# Designing a minibinder for a DUF4198 domain-containing protein

The target is a DUF4198 domain-containing protein from Alphaproteobacteria.

Target sequence: MRLRIVLLALLAGLGDGGVAEAAPGYEILFREGVLDGMAEGSELAYSVARAGRSAPERAGEAPLAGSPQALVLALRPGDEVELTVEDGQHRQQAGRFPASVGNPLIMYFLETVLRDMANQAGGSPFYIRNRIKEAMLAEAEVRPVTLSLAGGETVTGQELVLHPFAEDAARDRMAGFADLAITAQVSDAVPGWYYTLRASAPAPDGSDGPGYTNAITFVPGAAE

Starting binder sequence: MDKTEKKIKKEVKEKIKKLSKEEKKEVLEDDLRAVKDFYYSYKLIYNATPKKKKKTKKDIKAFIENLDKTIKVLELLLKEL

Computed backbone of the complex, before any changes:
């Protein structure tokens, strides 16, 4: 540990003044055992804020309306977790997953962002998924952050940001998604690990719209 | 079909039993799309998981196999409509 601190001191001159460290984004995003402390029957709730434009070939369809407003992760018997999506008055099961493969929120989030990008900017889902994977396998800058929980309590977490298309040769054809940023904020103090999962991309050049956003944020429960 | 696929088929048929034929087709197609998306994403995570994390890699692989069986069952049910 202390020998690593000496080695990292050679790199610390490149940081932003905090304790910024390099780590594979995969290790942060897919940390093992993040649901191990959940009791059967417990639930985690997340708020969702999502906006963007329809893809050109889908002109005449409603904008990104009907986006989920909430997600609920419930631990079921047999170490199974169930993810449920709420979009107004509708509740829909998004899937059932073994708890041992982690919190499925990250996979739901990434697949949603991937689908939104394909719909709005075009491109193959396989291409987009592979570029996101490559970004997760690369070293990412990880910085400490302060996160707010219930009752005004704050805890320390980690933040990372991925830019899967920053150097993509097809940047000019991505309708602002060339600058897609995927941000994760995580903490041991947050049940289920994820505090925020956010994706954002600017509006296309010459557009007055707000661009694309998809943010999933942990809702601190009434557990006291 | 093996026992797992038969169990999946029974569960899916129960989920959709009160739906019209058109509604069954829509639900099955939506489910198939979603399960395929998860299948590909968990395959990527499996390949990215270090070999030293044997239990995690094994559990992900087992889940991928269940997703594959679910895809086969959904495709069969769509064909049977």
């Amino acid at each position: 540990m202390r020998l690593r601190i000496v080695l990292l001191a050679l790199l610390a001159g490149l940081g932003d003044g905090g304790v910024a460290e390099a780590a594979p984004g995969y290790e942060i995003l897919f940390r093992e055992g993040v649901l191990d402390g959940m009791a059967e029957g417990s639930e985690l709730a997340y708020s969702v804020a999502r906006a963007g434009r329809s893809a050109p070939e889908r002109a005449g369809e409603a904008p990104l309306a009907g986006s989920p407003q909430a997600l609920v992760l419930a631990l079921r018997p047999g170490d199974e977790v169930e993810l449920t999506v709420e979009d107004g008055q509708h509740r829909q099961q998004a899937g059932r997953f073994p708890a041992s493969v982690g919190n499925p929120l990250i996979m739901y989030f990434l697949e949603t962002v991937l689908r939104d990008m394909a719909n709005q900017a075009g491109g193959s889902p396989f291409y987009i998924r592979n570029r996101i994977k490559e970004a997760m396998l690369a070293e990412a800058e990880v910085r400490p952050v302060t996160l707010s929980l219930a009752g005004g309590e704050t805890v320390t977490g980690q933040e990372l940001v991925l830019h899967p298309f920053a150097e993509d040769a097809a940047r000019d054809r991505m309708a602002g998604f060339a600058d897609l940023a995927i941000t994760a904020q995580v903490s041991d103090a947050v049940p289920g690990w994820y505090y925020t999962l956010r994706a954002s991309a600017p509006a296309p050049d010459g557009s007055d719209g707000p661009g694309y956003t998809n943010a999933i944020t942990f809702v601190p429960g009434a557990a006291e | 079909m093996d026992k797992t696929e038969k169990k999946i088929k029974k569960e899916v048929k129960e989920k959709i039993k009160k739906l019209s034929k058109e509604e069954k087709k829509e639900v099955l197609e939506d489910d198939l799309r979603a399960v395929k998306d998860f299948y590909y994403s968990y395959k990527l995570i499996y390949n990215a998981t270090p070999k030293k994390k044997k239990k995690t890699k094994k559990d992900i692989k087992a889940f991928i196999e269940n997703l594959d069986k679910t895809i086969k069952v959904l495709e069969l049910l769509l064909k049977e409509l």

All structures and outcomes here reflect a computational prediction of the interface, and none comes from a laboratory measurement.

## The aromatic and hydrophobic residues of helix 2

What happens when Tyr42Phe removes a hydroxyl from the binder's second helix?

The candidate is a far poorer predicted binder than the starting design. Tyr42 lies against the target's Phe97, Val101 and Met107, but with phenylalanine the binder cannot be placed reliably. The contacts do not explain why so small an edit matters.

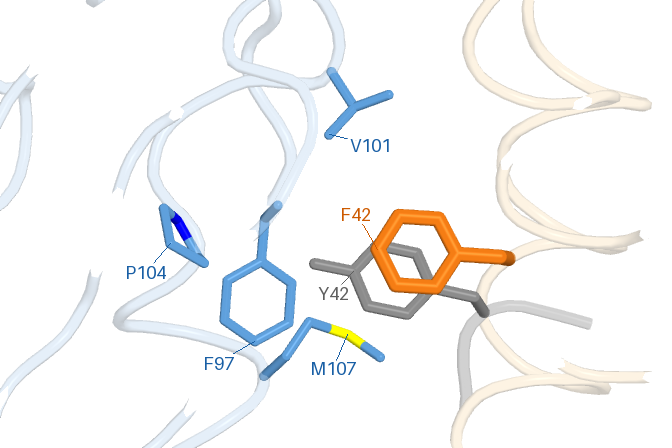
Tyr42Phe near target Phe97, Val101 and Met107, with the old side chain gray, the new one orange and target residues blue. Dashes in these pictures mark polar contacts in a single prediction; the description keeps to bonds found in a majority of the models.

How does Ala48Ile, near the end of the same helix, fare?

It is expected to enhance affinity, and this becomes the best design so far. Alanine touches the target's Tyr26 and Leu137, while isoleucine also reaches Lys133. The larger nonpolar group probably fills the space better, outweighing a lost hydrogen bond from binder Thr49 to target Tyr26.

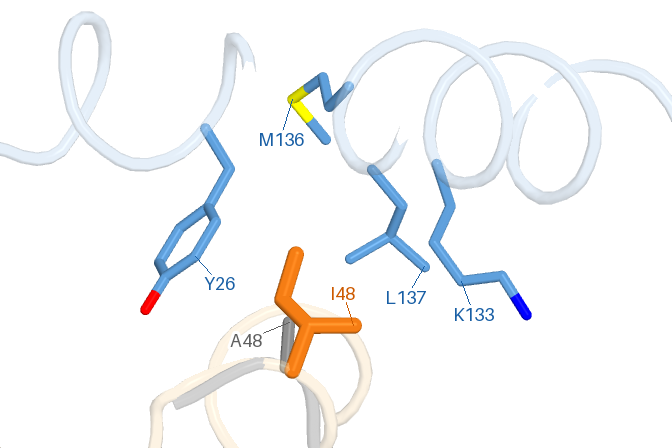
Ala48Ile beside target Tyr26, Lys133 and Leu137.

With Ile48 carried forward, what does Phe38Gln do?

This edit is computed to be strongly unfavorable. The binder's ring rests on the target's Phe97, Met107 and Tyr108, whereas glutamine only grazes Ala94 and Phe97. A polar amide seems a poor match for this hydrophobic patch. Binder Thr49 regains its hydrogen bond, but binder Glu11 loses a salt bridge to target Arg96.

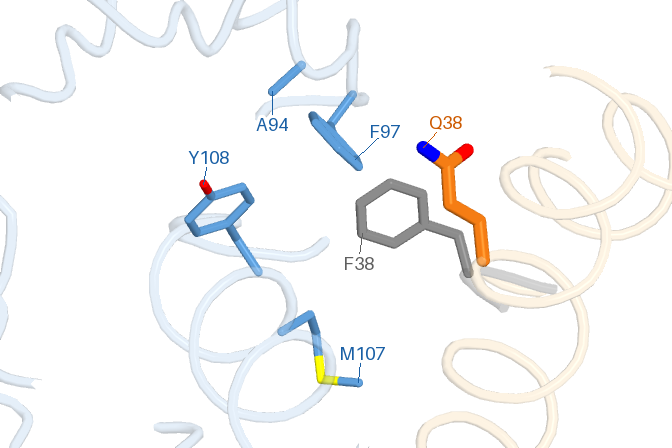
Phe38Gln with target Ala94, Phe97, Met107 and Tyr108.

What about Tyr42Phe in the design containing Ile48?

It is again far inferior by the score. Phenylalanine keeps tyrosine's neighbors, target Phe97, Val101 and Met107, yet the binder shifts and its Glu11 salt bridge disappears. The hydroxyl may help position the helix, although no hydrogen bond is identified for it.

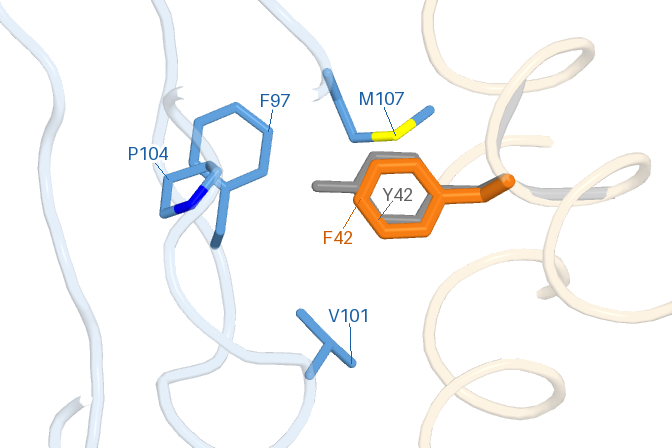
Tyr42Phe with target Phe97, Val101, Pro104 and Met107.

How do Tyr40Met and Ile48Leu work together?

They are expected to reduce affinity sharply. Methionine retains tyrosine's contacts with target Phe126 and Arg129, while leucine keeps Tyr26 and Leu137 but misses Lys133. The binder moves, pulling its Ser41 out of close packing with target Glu111 and its Pro50 away from target Tyr26. Either edit could be responsible.

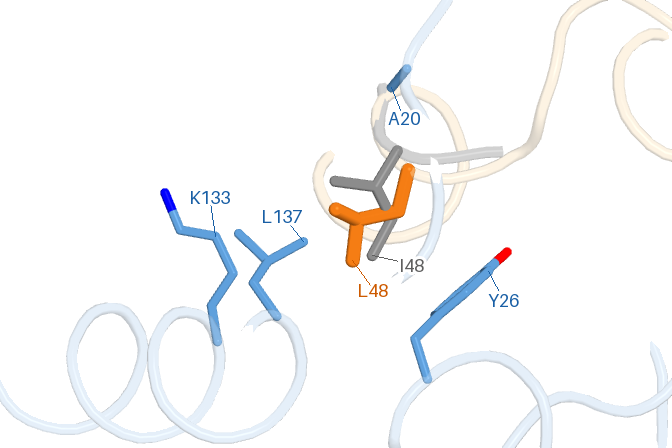
Ile48Leu near target Tyr26, Lys133 and Leu137, with the old binder overlaid on the new pose.

## Charged neighbors and the start of helix 3

What follows from Glu11Asp, in helix 1, plus Tyr40Arg?

The pair is computed to be roughly neutral and is not kept. The shorter aspartate no longer pairs with target Arg96. Arginine loses target Phe126 and sits against Arg129, another positive charge. Apparently neither the salt bridge nor the ring at 40 is essential.

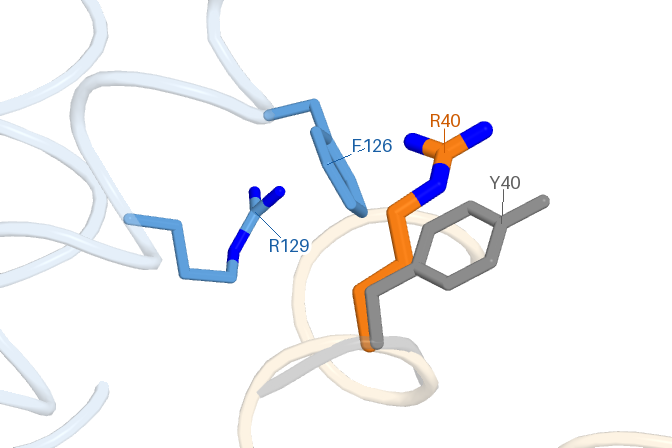
Tyr40Arg beside target Phe126 and Arg129.

What is the effect of Tyr40Asp with Thr56Tyr, in helix 3?

The result is a better predicted binder, and both edits enter the best design so far. Aspartate gives up target Phe126 and only brushes Arg129. Tyr56 trades threonine's hydrogen bond to target Glu32 for packing against Glu32 and Val101. Binder Thr49 and Lys53 gain polar links to target Tyr26 and Glu27, while binder Asp59 loses a hydrogen bond to target Ser100. The new ring plausibly covers more surface, but neither edit is tested alone.

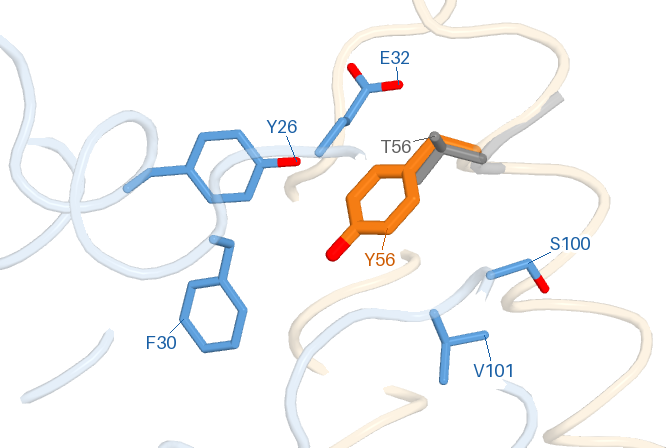
Thr56Tyr among target Phe30, Glu32, Ser100 and Val101.

What comes of enlarging two helix 2 residues with Asp37Glu and Ile48Phe?

The combination is expected to hurt badly. Glutamate keeps aspartate's salt bridge to target Arg115 but presses against the like-charged Glu111. Phenylalanine adds target Phe30 and Met136 to isoleucine's contacts, yet the binder's loop residues Thr49, Pro50 and Lys53 lose their links to target Tyr26 and Glu27. Crowding or charge repulsion may outweigh the extra contacts.

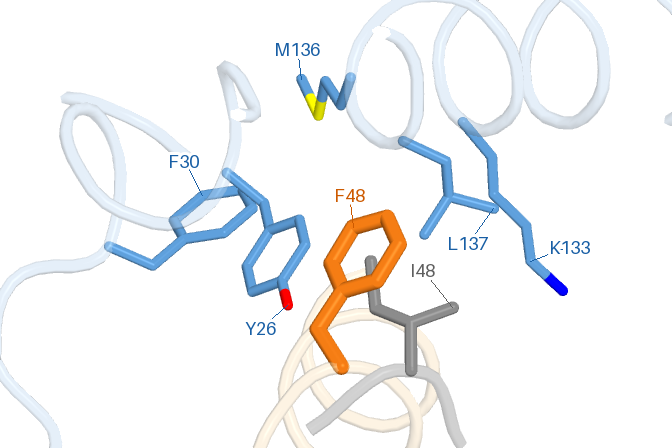
Ile48Phe with target Tyr26, Phe30, Lys133, Met136 and Leu137.

How does a candidate with Glu11Lys, Ile45Leu, Ile48Leu and Tyr56Arg compare?

It is inferior by the score to the best design so far. Lys11 cannot pair with target Arg96. Leu45 keeps isoleucine's contacts with target Phe30 and Met107, and Leu48 adds Phe30 to its predecessor's. Arg56 gives up target Val101 and hydrogen-bonds to the Phe30 backbone. The polar links from binder Thr49 to target Tyr26 and from Lys53 to Glu27 break again, which may contribute.

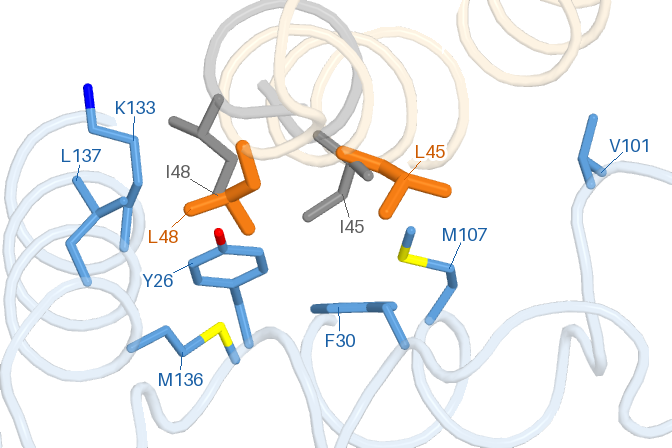
Ile48Leu and Ile45Leu near target Tyr26, Phe30, Met107, Lys133 and Leu137.

## Helix 3 and the adjoining face of helix 2

What do Tyr56Thr and Asp59Leu do to the design?

They make it a much poorer predicted binder, with no dependable placement on the target. Tyr56 had covered target Glu32 and Val101, and Asp59 had touched Ser100. Earlier designs dock with Thr56, so a nonpolar leucine beside the serine is suspect, though unproven as the cause.

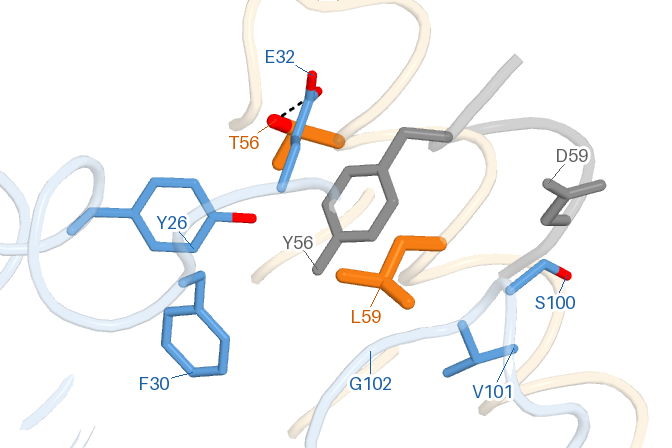
Tyr56Thr and Asp59Leu near target Glu32, Ser100 and Val101.

How are Leu44Gln and Ile45Tyr, adjacent edits in helix 2, judged?

Together they are computed to be unfavorable. Glutamine stays against target Arg129 and Lys133, and tyrosine adds Tyr26 to isoleucine's Phe30 and Met107. Binder Lys53 loses its bridge to target Glu27. Other contacts are gained, so the cause is unclear, but these sites may prefer nonpolar side chains.

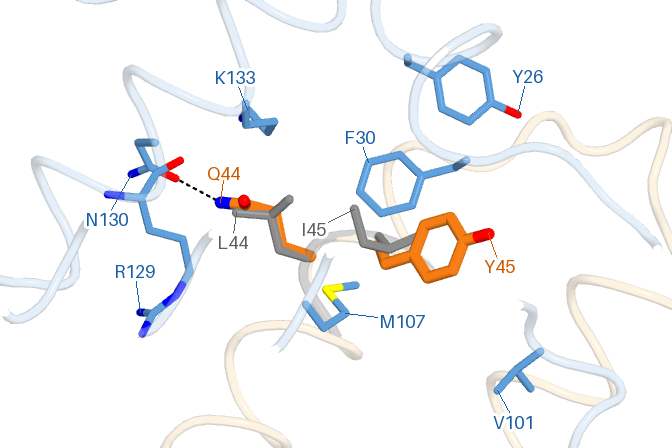
Ile45Tyr and Leu44Gln with target Tyr26, Phe30, Met107, Arg129 and Lys133.

What if Tyr56Gln and Phe63Ile replace two rings in helix 3?

Affinity is expected to fall greatly, and no convincing complex emerges. Tyr56 had lain on target Glu32 and Val101, and Phe63 on Phe97, Pro98 and Val101. Losing both rings probably weakens the helix's hold around Val101.

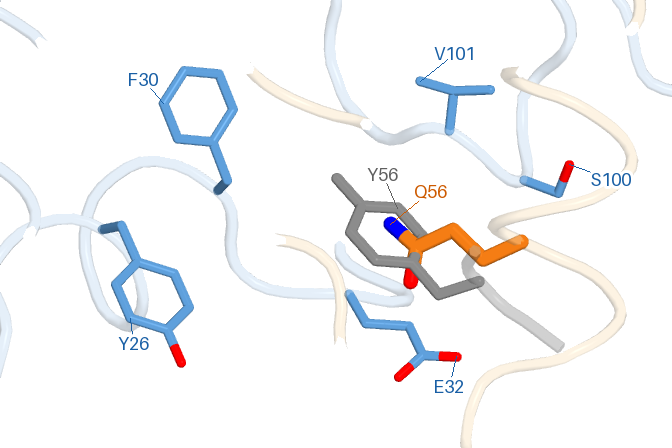
Tyr56Gln near target Glu32, Ser100 and Val101.

Where do the aromatic edits Arg33Tyr, Ile45Phe, Pro50Tyr and Phe63Tyr lead?

This candidate is far inferior by the score, and its position on the target is uncertain. Binder Arg33 had no stable partner, but Ile45, Pro50 and Phe63 had all rested on target rings: Phe30, Tyr26 and Phe97, respectively. Added bulk or an altered loop could spoil the fit, and no single edit can be blamed.

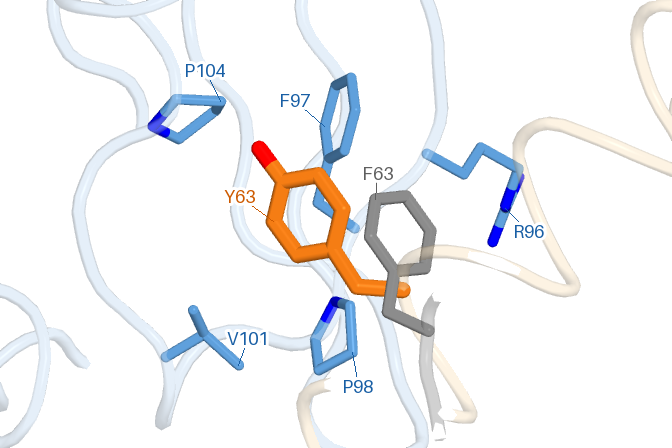
Phe63Tyr beside target Phe97, Pro98 and Val101.

What results from exchanging two acids through Asp37His and Asp59Tyr?

The exchange is expected to hurt severely, leaving no trustworthy binding mode. Asp37 had formed a salt bridge to target Arg115, which histidine cannot reproduce, and Asp59 had sat against Ser100. Both the lost charge and the extra bulk are plausible causes.

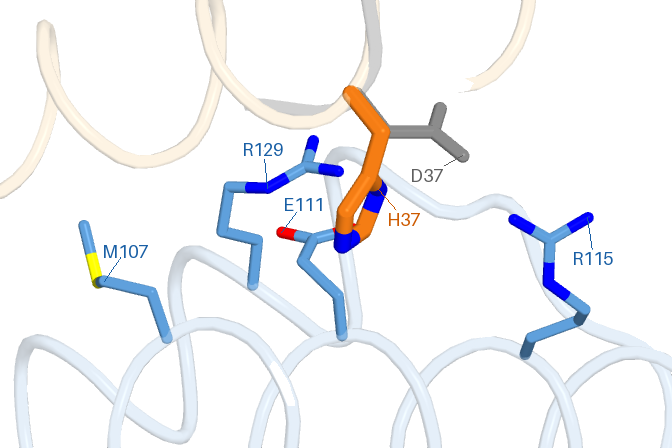
Asp37His near target Glu111, Arg115 and Arg129, with the variant overlaid on the earlier design's pose.

How does the set Glu11Asp, Arg33Gln, Tyr42Phe and Asp59His perform?

It gives a far poorer predicted binder that cannot be docked with confidence. Previously, binder Glu11 paired with target Arg96, Arg33 had no lasting contact, Tyr42 lay on the Phe97 patch and Asp59 touched Ser100. Tyr42Phe is highly unfavorable by itself in earlier designs and may be enough to explain this.

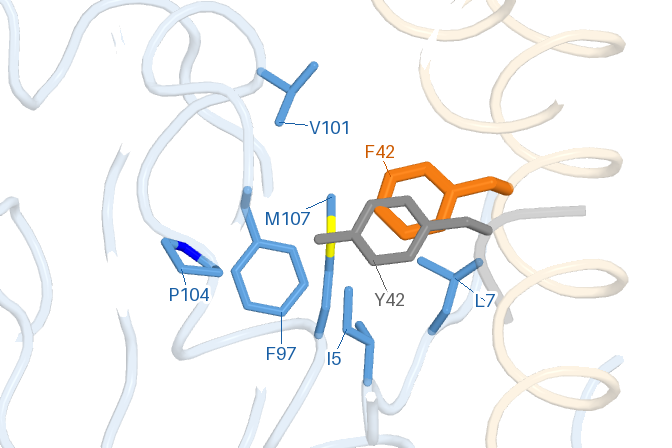
Tyr42Phe with target Phe97, Val101, Pro104 and Met107.

## Helix 2 opposite the target's Glu111 and Arg129

Does the single edit Asp40Asn make a difference?

Predicted affinity is about the same, and Asp40 stays. Asparagine rests against target Phe126 and Arg129, where aspartate only skims Arg129. A negative charge here therefore seems unnecessary.

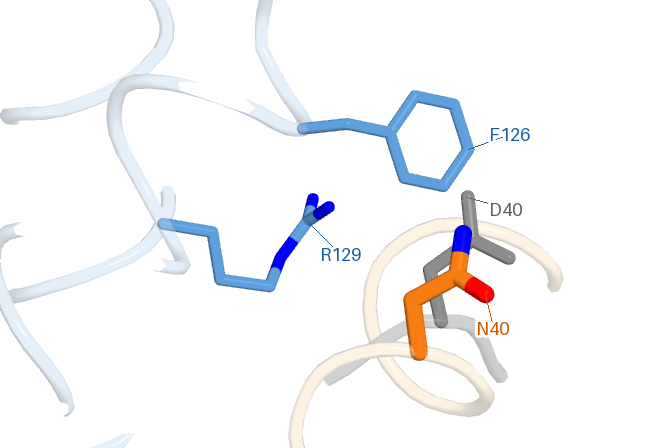
Asp40Asn beside target Phe126 and Arg129.

What do Asp30Asn, Ala34Asn, Ser41Gly and Leu44Met achieve together?

They are computed to be favorable, and all four join the best design so far. Binder positions 30 and 34 had no stable contacts, and now Asn30 just reaches target Gln92. Glycine surrenders serine's hydrogen bond to target Glu111, while methionine adds Met136 to leucine's Arg129 and Lys133. Binder Phe38 regains target Tyr108, though Ile45 loses Met107. Methionine's reach and the room left by glycine may improve the fit, but the credit cannot be divided.

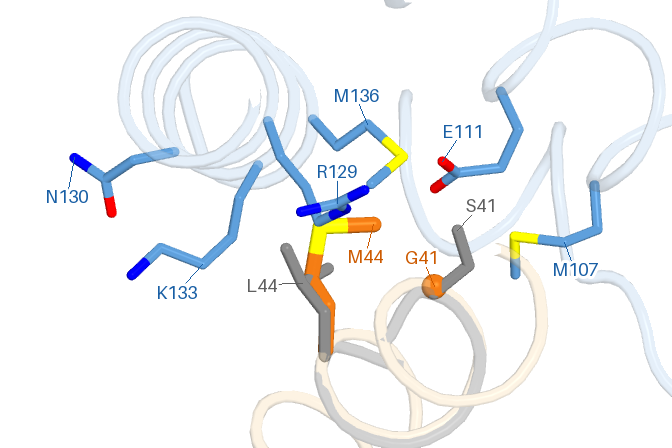
Leu44Met and Ser41Gly near target Met107, Glu111, Arg129, Lys133 and Met136.

What happens with Arg33Lys, Phe38Leu, Gly41Lys and Lys53Arg?

They are expected to reduce affinity markedly. Position 33 still has no stable partner. Lys41 forms a salt bridge to target Glu111, and Arg53 keeps lysine's bridges to Glu27 and Glu32 while adding hydrogen bonds. However, Leu38 holds only target Phe97, losing Met107 and Tyr108. The binder shifts, separating its Asp37 from target Arg115 and its Met44 from Met136. The new polar contacts apparently cannot offset these losses.

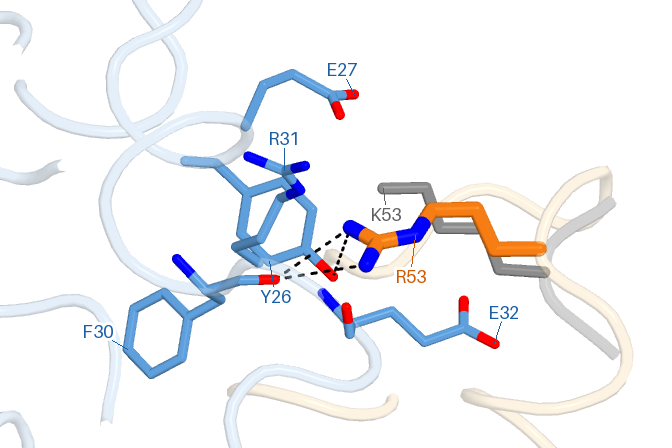
Lys53Arg with target Tyr26, Glu27, Phe30 and Glu32.

## The complete interface

The best design overall carries Asp30Asn, Ala34Asn, Tyr40Asp, Ser41Gly, Leu44Met, Ala48Ile and Thr56Tyr. It is a far better predicted binder than the start, with a confidently modelled interface.

Its sequence: MDKTEKKIKKEVKEKIKKLSKEEKKEVLENDLRNVKDFYDGYKMIYNITPKKKKKYKKDIKAFIENLDKTIKVLELLLKEL

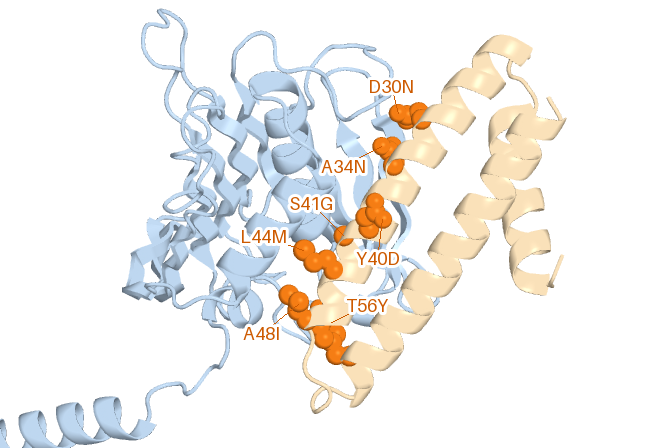
The final complex, with the target pale blue, the binder pale orange and side chains that differ from the start as orange spheres.

The predictions favor an aromatic core of binder Phe38, Tyr42 and Phe63 over the target's Phe97, Val101 and Met107 patch. Beside it, they favor medium-sized nonpolar side chains: Met44 reaching target Met136, Ile45 on Phe30, and Ile48 between Tyr26, Lys133 and Leu137. Binder Tyr56 and Ile60 add cover around target Val101. Single edits directly support only Phe38, Tyr42 and Ile48.

At the edges, the favored design pairs binder Asp37 with target Arg115, Lys53 with Glu27 and Glu32, and the Thr49–Pro50 loop with Tyr26. Binder position 40 appears fairly tolerant, and the Glu11 salt bridge dispensable.

The predictions argue against removing the ring at binder position 38 or the hydroxyl at 42. Less certainly, since the edits come in groups, they disfavor rings at 45 and 48, a long side chain at 41 and bulky replacements for Asp59.